Designing a nanobody against a MoaD/ThiS family protein

How does a binder grip a surface where greasy side chains sit beside charged ones and exposed backbone? Covering the first sheds water favorably, but covering the others costs energy unless they find new partners. This is the problem posed by a helix and a neighboring strand and loop of the MoaD/ThiS family protein from Caldinitratiruptor microaerophilus.

Target sequence: MVIRLHGDLARAAGEHTARLSLESPLTVREVVTVLRGLYPGLGVGLDGRAGRVVVLRNRLPCLLDDPVTDGDLLDLIPEEP

Starting nanobody sequence: QVQLVESGGGLVQAGGSLRLSCAASGFTSRILGMAWYRQAPGKEREWVAAIFLGVRQTKYADSVKGRFTISRDNAKNTVYLQMNSLKPEDTAVYYCYVQSRDEYWGQGTQVTVSA

Structure prediction before any mutation:
Amino acid sequence: MVIRLHGDLARAAGEHTARLSLESPLTVREVVTVLRGLYPGLGVGLDGRAGRVVVLRNRLPCLLDDPVTDGDLLDLIPEEP
Amino acid sequence: QVQLVESGGGLVQAGGSLRLSCAASGFTSRILGMAWYRQAPGKEREWVAAIFLGVRQTKYADSVKGRFTISRDNAKNTVYLQMNSLKPEDTAVYYCYVQSRDEYWGQGTQVTVSA
């Protein structure tokens, strides 16, 4: 799957795009948690707290407990400054 | 209750090898990642290596790449750190870390590398 990091998230991660190969079904929340581990600079703002980050799945709003597949595109957009 | 049990630390000469183990038990939520951190005397705790569950990803600190290997045994909820070509600067307390819904830390195991 492909995850696009927007705004300050890209700066904190050091790149604009993360690519993950899923071995099992994960939720959006679980993918965000894995990203925090892969990019330690993302610790703030990606902990799954409500209203901190907008997540789009395949360019549509999604819920943190929604399932994701290896073919999905996620956009992580920081909440309005 | 959640428990992390580290083992495998000890004293070894430079150039030697050690294998650390961390057995995780008592988790009610999915384990998403397991990692090793270390803390040398007078220094801050630093990240060493991580393995992620549900994805095919491992990650290493630059200082240990090519020398350390993280692996897991999913049946036992156990993570291993194979440490080869050890150097005196690898001397530290090594902590197991588990990420699920919450973060969990082990009590640490001492690794000492003599010149």
């Amino acid at each position: 799957m492909v995850i696009r990091l927007h705004g300050d998230l890209a700066r904190a991660a050091g790149e604009h795009t993360a690519r993950l190969s899923l071995e099992s079904p994960l939720t959006v929340r679980e993918v965000v948690t894995v990203l925090r581990g892969l990019y330690p600079g993302l610790g703030v703002g990606l902990d799954g707290r409500a209203g901190r980050v907008v997540v789009l799945r395949n360019r549509l709003p999604c819920l943190l407990d929604d399932p994701v597949t290896d073919g999905d595109l996620l956009d992580l957009i920081p909440e309005e400054p | 209750q959640v428990q992390l049990v580290e083992s495998g630390g000890g004293l070894v000469q430079a150039g030697g090898s050690l294998r650390l183990s961390c057995a995780a038990s008592g988790f009610t939520s999915r384990i998403l990642g397991m990692a090793w951190y270390r803390q040398a005397p007078g220094k801050e705790r630093e990240w060493v290596a991580a393995i992620f569950l549900g994805v095919r990803q491992t990650k290493y600190a630059d200082s240990v790449k090519g020398r350390f290997t993280i692996s897991r045994d999913n049946a036992k909820n156990t993570v291993y750190l194979q440490m080869n070509s050890l150097k005196p600067e690898d001397t530290a307390v090594y902590y197991c870390y588990v990420q699920s819904r919450d973060e969990y830390w082990g009590q640490g195991t001492q690794v000492t590398v003599s010149a």

All structures and binding effects here are computed estimates that only experiments could confirm. Numbering runs sequentially along each chain, without an antibody scheme. Every mutation is in the nanobody, and each design is compared with the reference, the best design so far, initially the starting sequence.

1. What does V55K do in CDR2? Predicted binding is reduced. Val55 lies lightly against the target's Leu20, Ser21, Leu22, Glu23, Leu26 and Val34, whereas the lysine design cannot be placed reliably. A long, charged side chain probably suits this largely hydrophobic spot poorly.

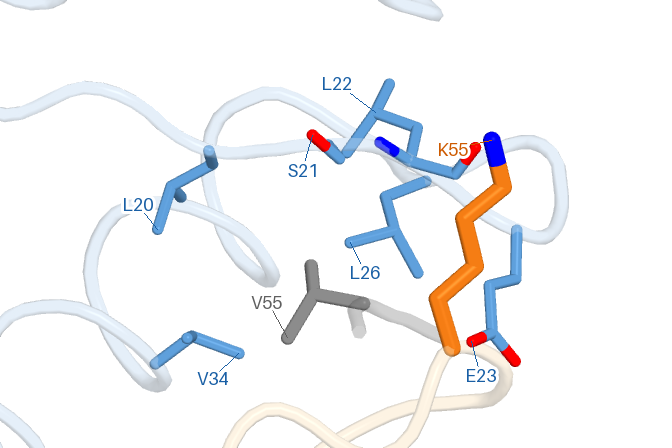
V55K laid onto the earlier pose near Leu20, Leu22, Leu26 and Val34, with the old side chain gray, the new one orange and target residues blue. Here and below, any dashes link polar atoms that lie close in one sampled model; only those that persist from model to model count as bonds in the text.

2. How does K59Y, also in CDR2, fare? Predicted affinity is lower. Lys59 rests against the target's Leu38, and with tyrosine the binding position becomes uncertain. A rigid ring may fit less easily than a flexible chain.

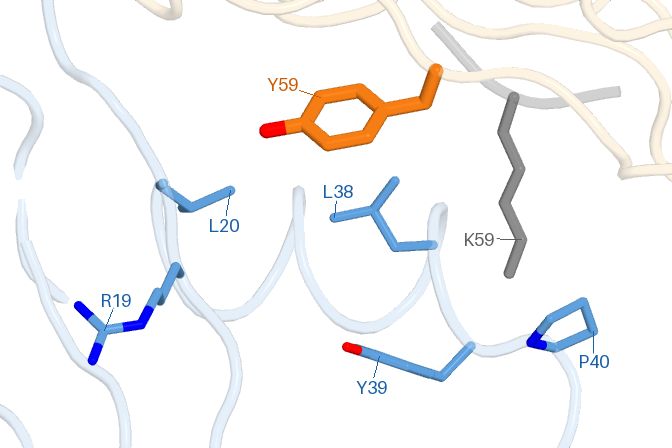
K59Y with the target's Leu20, Leu38 and Tyr39.

3. What follows from S100F in CDR3? It is predicted to destabilize the complex. Ser100 only grazes the target's Thr33, and the phenylalanine design has no dependable placement. Bulk might disturb the loop, but the contacts do not settle this.

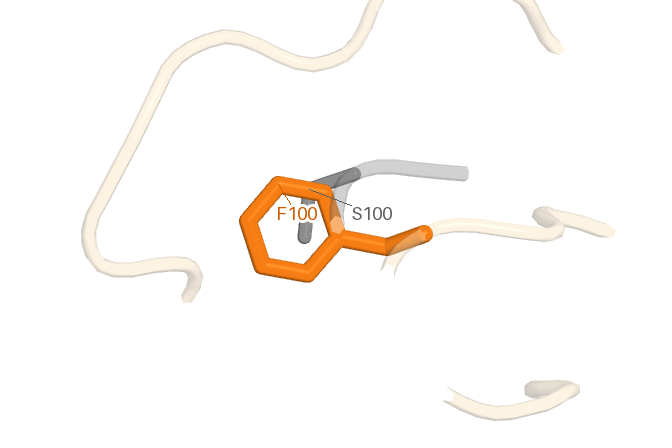
S100F, with no target residue close enough to draw.

4. What is the effect of R30S in CDR1? Predicted binding is unchanged. Arg30 forms a salt bridge with the target's Glu30 and a hydrogen bond to the backbone of Pro25, while serine makes no lasting contact. The nanobody shifts, also losing Phe52's contact with target Val34 and Gly54's backbone bond with target Ser24. The contacts do not explain why these losses cost so little.

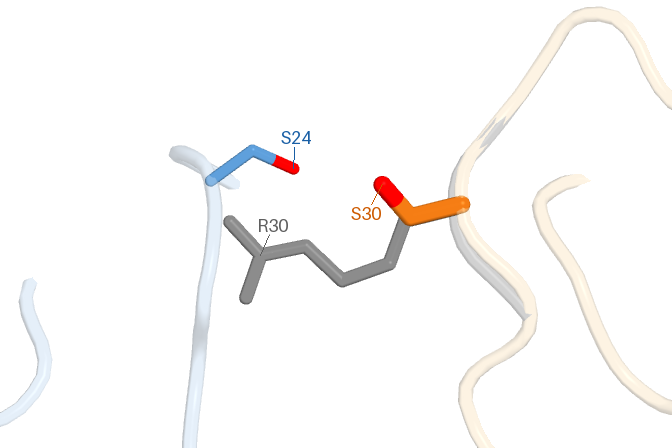
R30S beside the target's Ser24, with the old binder laid onto the new pose.

5. How does L32R in CDR1 compare? Predicted binding is reduced. Leu32 sits against Glu30 and Thr33 on the target helix, and the arginine design finds no convincing pose. Although arginine could in principle pair with Glu30, a compact nonpolar group seems to fit better.

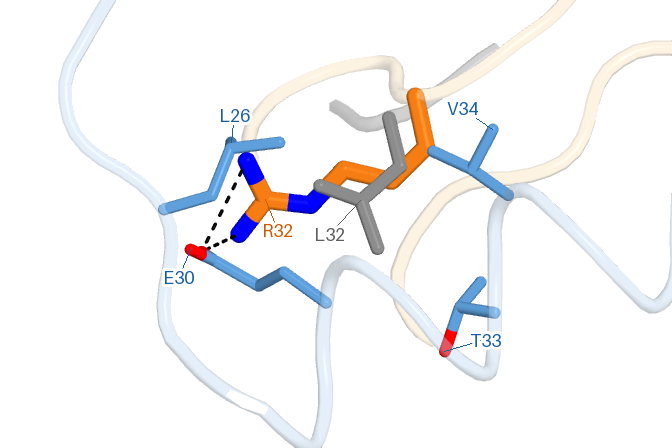
L32R with the target's Leu26, Glu30, Thr33 and Val34.

6. What happens with G33E in CDR1? Predicted affinity is much higher, and this design becomes the reference. Gly33 has no persistent target contact, and glutamate merely brushes the target's Gly37. Elsewhere, binder Arg30 gains contact with target Leu26, while binder Gly54 loses its backbone bond with Ser24. These small changes hardly explain so large a gain. Replacing a flexible glycine may steady the loop.

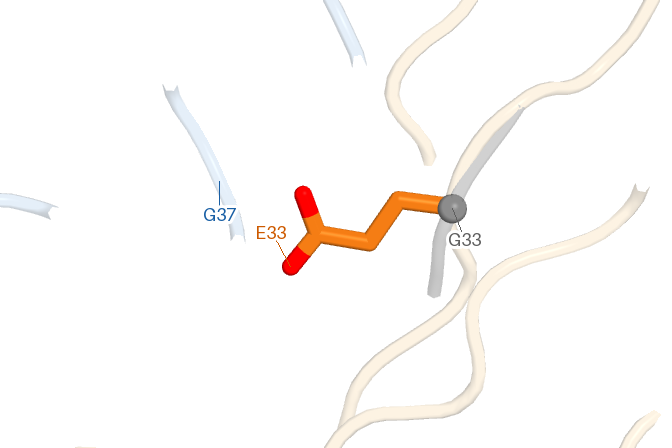
G33E beside the target's Gly37.

7. What does R101Y do in CDR3? Predicted binding stays about the same, so the reference stands. Arg101 lies near the target's like-charged Arg29, while tyrosine makes no sustained contact. Binder Arg30 gains a hydrogen bond to target Ser24, and binder Gln57 touches Leu20 and bonds to the Arg19 backbone. Neither these additions nor removing the possible repulsion brings a net benefit.

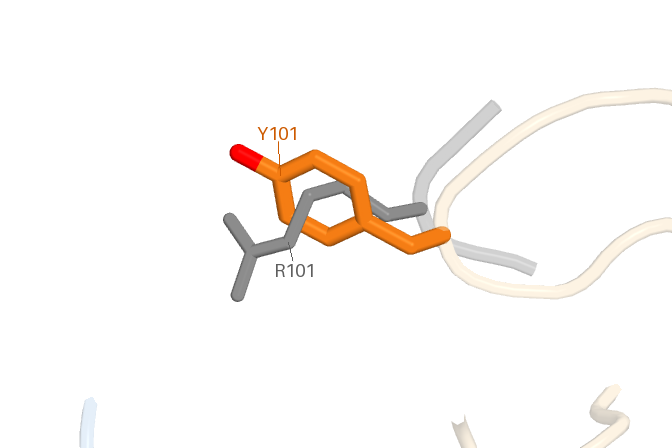
R101Y, with no target residue within drawing range.

8. Where does L32F lead? Predicted affinity falls. In the reference, Leu32 contacts the target's Glu30, Thr33 and Val34, and phenylalanine keeps only the first two. Together with the arginine result, this suggests that leucine's size and branched shape matter, beyond its hydrophobicity.

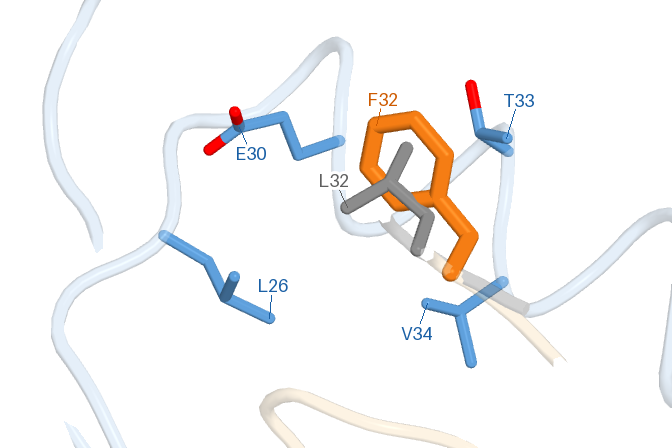
L32F with the target's Leu26, Glu30, Thr33 and Val34.

9. What comes of F52Y in CDR2? The mutation is predicted to destabilize the complex. Phe52 covers the target's Gly37 and Leu38. Tyrosine keeps both, reaches Val34 and hydrogen-bonds to the Gly37 backbone. Binder Arg30 also gains a bond to Ser24, but binder Leu32 loses Val34. That loss, or the cost of stripping water from the hydroxyl, may outweigh the additions.

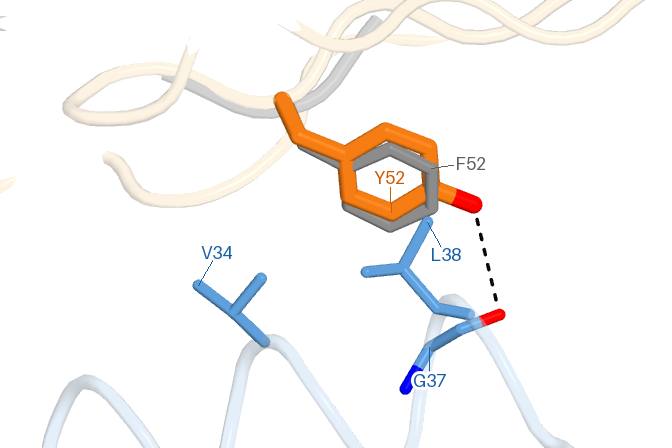
F52Y with the target's Val34, Gly37 and Leu38.

10. How does Q57I in CDR2 fare? Predicted binding is improved, and the mutation joins G33E in the reference. Both glutamine and isoleucine lie against the target's Leu38, but a nonpolar side chain is plausibly the better partner for leucine. Meanwhile, binder Arg30 gains a hydrogen bond to Ser24, and binder Lys59 stops resting against Leu38.

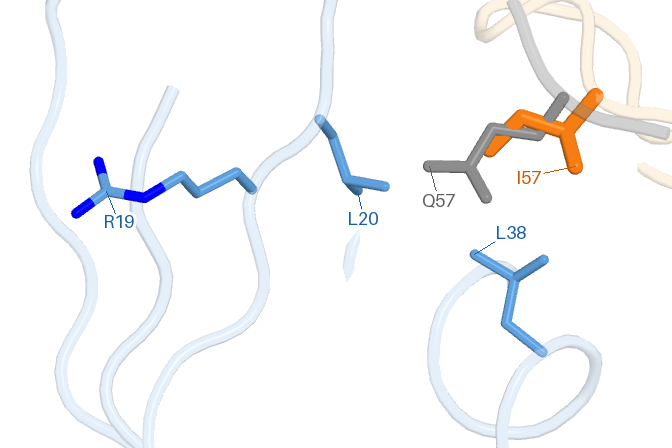
Q57I with the target's Arg19, Leu20 and Leu38.

11. What is the effect of G54P in CDR2? It is predicted to stabilize the complex and is carried forward. Proline keeps glycine's backbone-to-backbone hydrogen bond with the target's Glu23 and adds contact with Leu26. Covering that leucine probably helps, and a less flexible backbone may contribute.

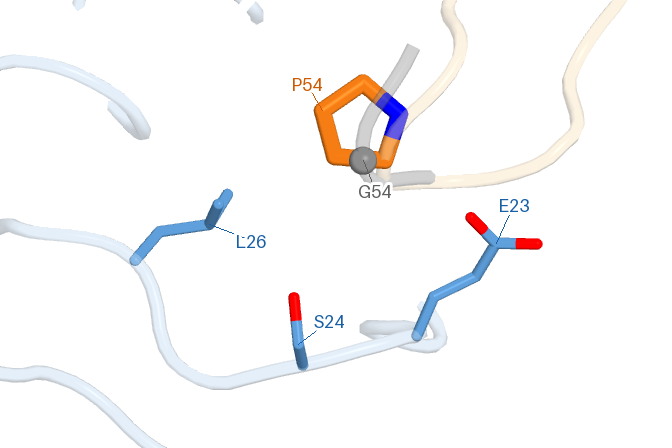
G54P with the target's Glu23, Ser24 and Leu26.

12. What happens with S100A? Predicted affinity holds level, and the mutation is not kept. Ser100 has no regular target contact in this reference, and alanine just skims Thr33. The hydroxyl appears dispensable, and the earlier phenylalanine result suggests that small size matters more.

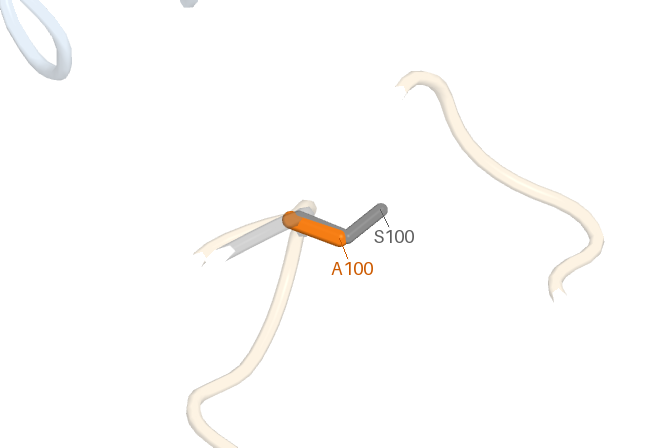
S100A, with no target residue near enough to show.

13. How does V55S compare? Predicted binding is sharply reduced. Val55 now nestles against the target's Leu20 and Val34, and serine keeps only Leu20. Binder Pro54 picks up Val34 but loses its backbone bond with Glu23. As with lysine, a polar group seems a poor substitute among these hydrophobic residues.

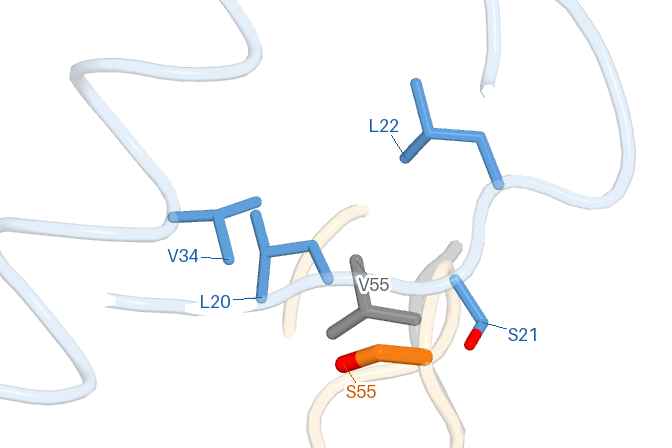
V55S with the target's Leu20, Ser21, Leu22 and Val34.

14. What does Q99S do in CDR3? Predicted affinity is lower. Gln99 lies against the target's Thr33, which serine scarcely reaches. The shorter side chain probably leaves this part of the helix less well covered.

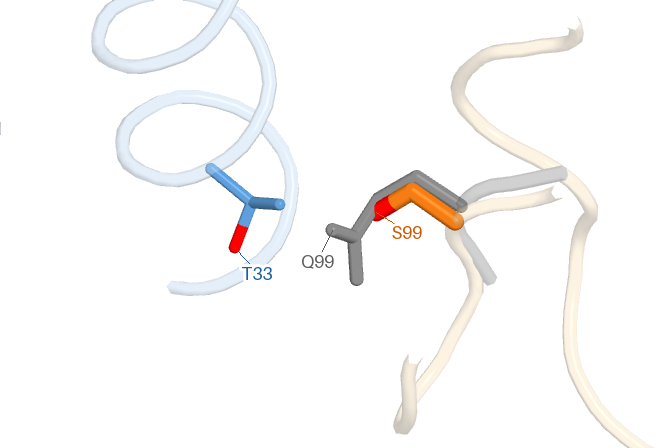
Q99S beside the target's Thr33.

15. What follows from R56K in CDR2? Predicted binding is unchanged, and arginine stays. Both side chains lie along the target's Glu23 and form a salt bridge with it, although binder Pro54 loses its backbone bond to that residue. Either positive group appears to serve.

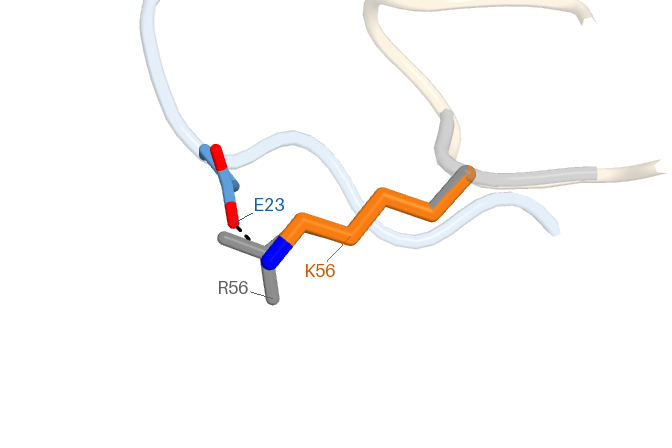
R56K beside the target's Glu23.

16. Where does P54Y lead? Predicted affinity is about the same, so proline remains. Tyrosine preserves both the backbone bond with the target's Glu23 and the contact with Leu26, while binder Arg30 loses its bond to Ser24. That such different residues perform alike suggests that covering Leu26 matters more than proline's particular rigidity.

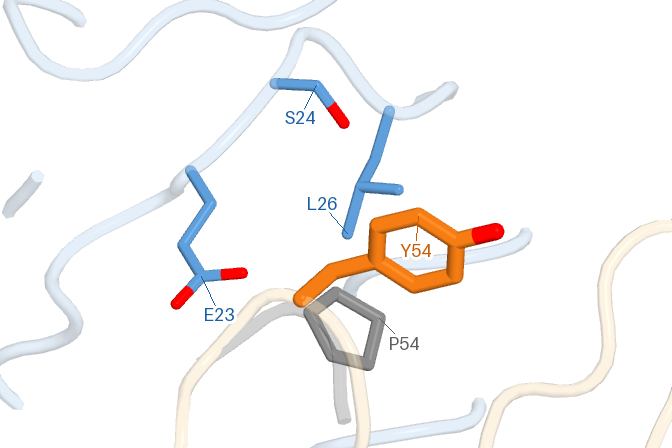
P54Y with the target's Glu23, Ser24 and Leu26.

17. How does R30K fare? Predicted binding holds steady, and the reference is retained. Arg30 hydrogen-bonds to the target's Ser24 and Pro25 backbone, touches Leu26 and Glu30, and forms a salt bridge with the latter. Lysine keeps only the Pro25 bond and Leu26 contact, so the salt bridge seems to add little.

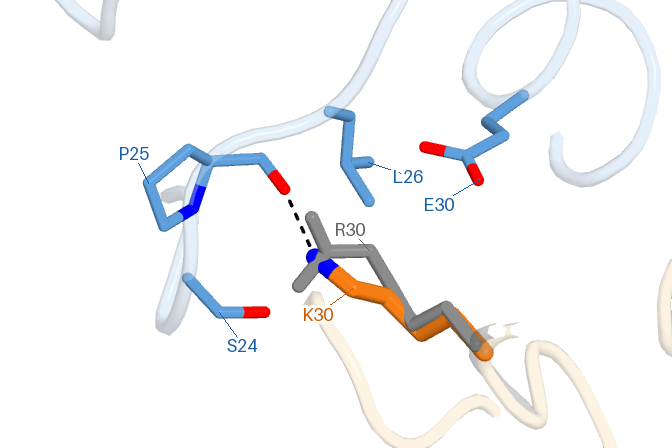
R30K with the target's Ser24, Pro25, Leu26 and Glu30.

18. What comes of R30T? Predicted affinity is again unchanged, and arginine stays. Threonine gives up the hydrogen bonds and salt bridge, only brushing the target's Leu26 and Glu30. As with serine and lysine, the lost polar contacts may be worth little more than the bonds to water that replace them.

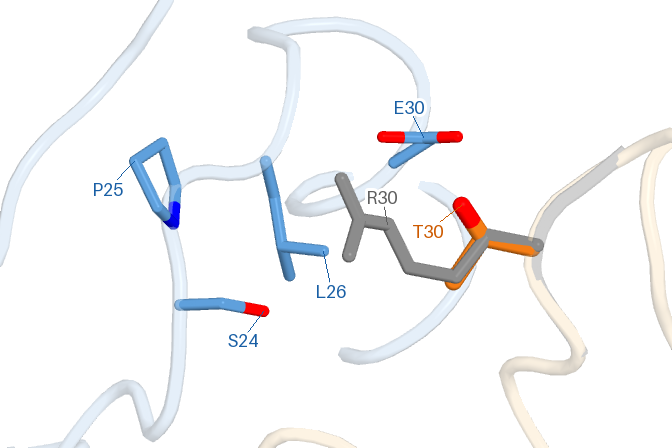
R30T with the target's Ser24, Pro25, Leu26 and Glu30.

The best design overall is G33E/G54P/Q57I. Its predicted binding is greatly improved over the start, with moderate confidence in the modelled interface.

Final nanobody sequence: QVQLVESGGGLVQAGGSLRLSCAASGFTSRILEMAWYRQAPGKEREWVAAIFLPVRITKYADSVKGRFTISRDNAKNTVYLQMNSLKPEDTAVYYCYVQSRDEYWGQGTQVTVSA

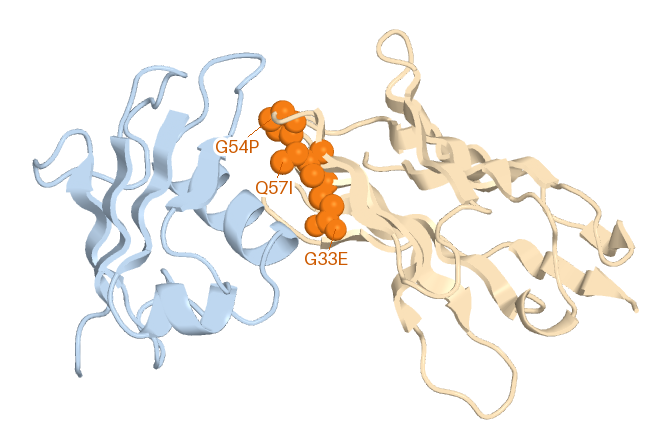
The final complex, with the target pale blue, the nanobody pale orange and the mutated side chains as orange spheres.

What does this target want from a binder? The predictions favor well-fitted nonpolar side chains over its hydrophobic patch: binder Val55 against Leu20 and Val34, Leu32 against Glu30, Thr33 and Val34, Phe52 over Gly37 and Leu38, Ile57 against Leu38, and proline or tyrosine at 54 against Leu26. They also strongly favor glutamate over glycine at binder position 33, for reasons that remain unclear.

Around that core, the predictions support binder Gln99 against Thr33, arginine or lysine at 56 opposite Glu23, and Lys59, which bonds to the Leu38 backbone in the final model. Binder position 30 is tolerant despite its many contacts, and 101 accepts arginine or tyrosine. The changes to avoid are polar or charged residues at 55, larger side chains at 32, tyrosine at 52 or 59, a bulky ring at 100 and shortening 99 to serine.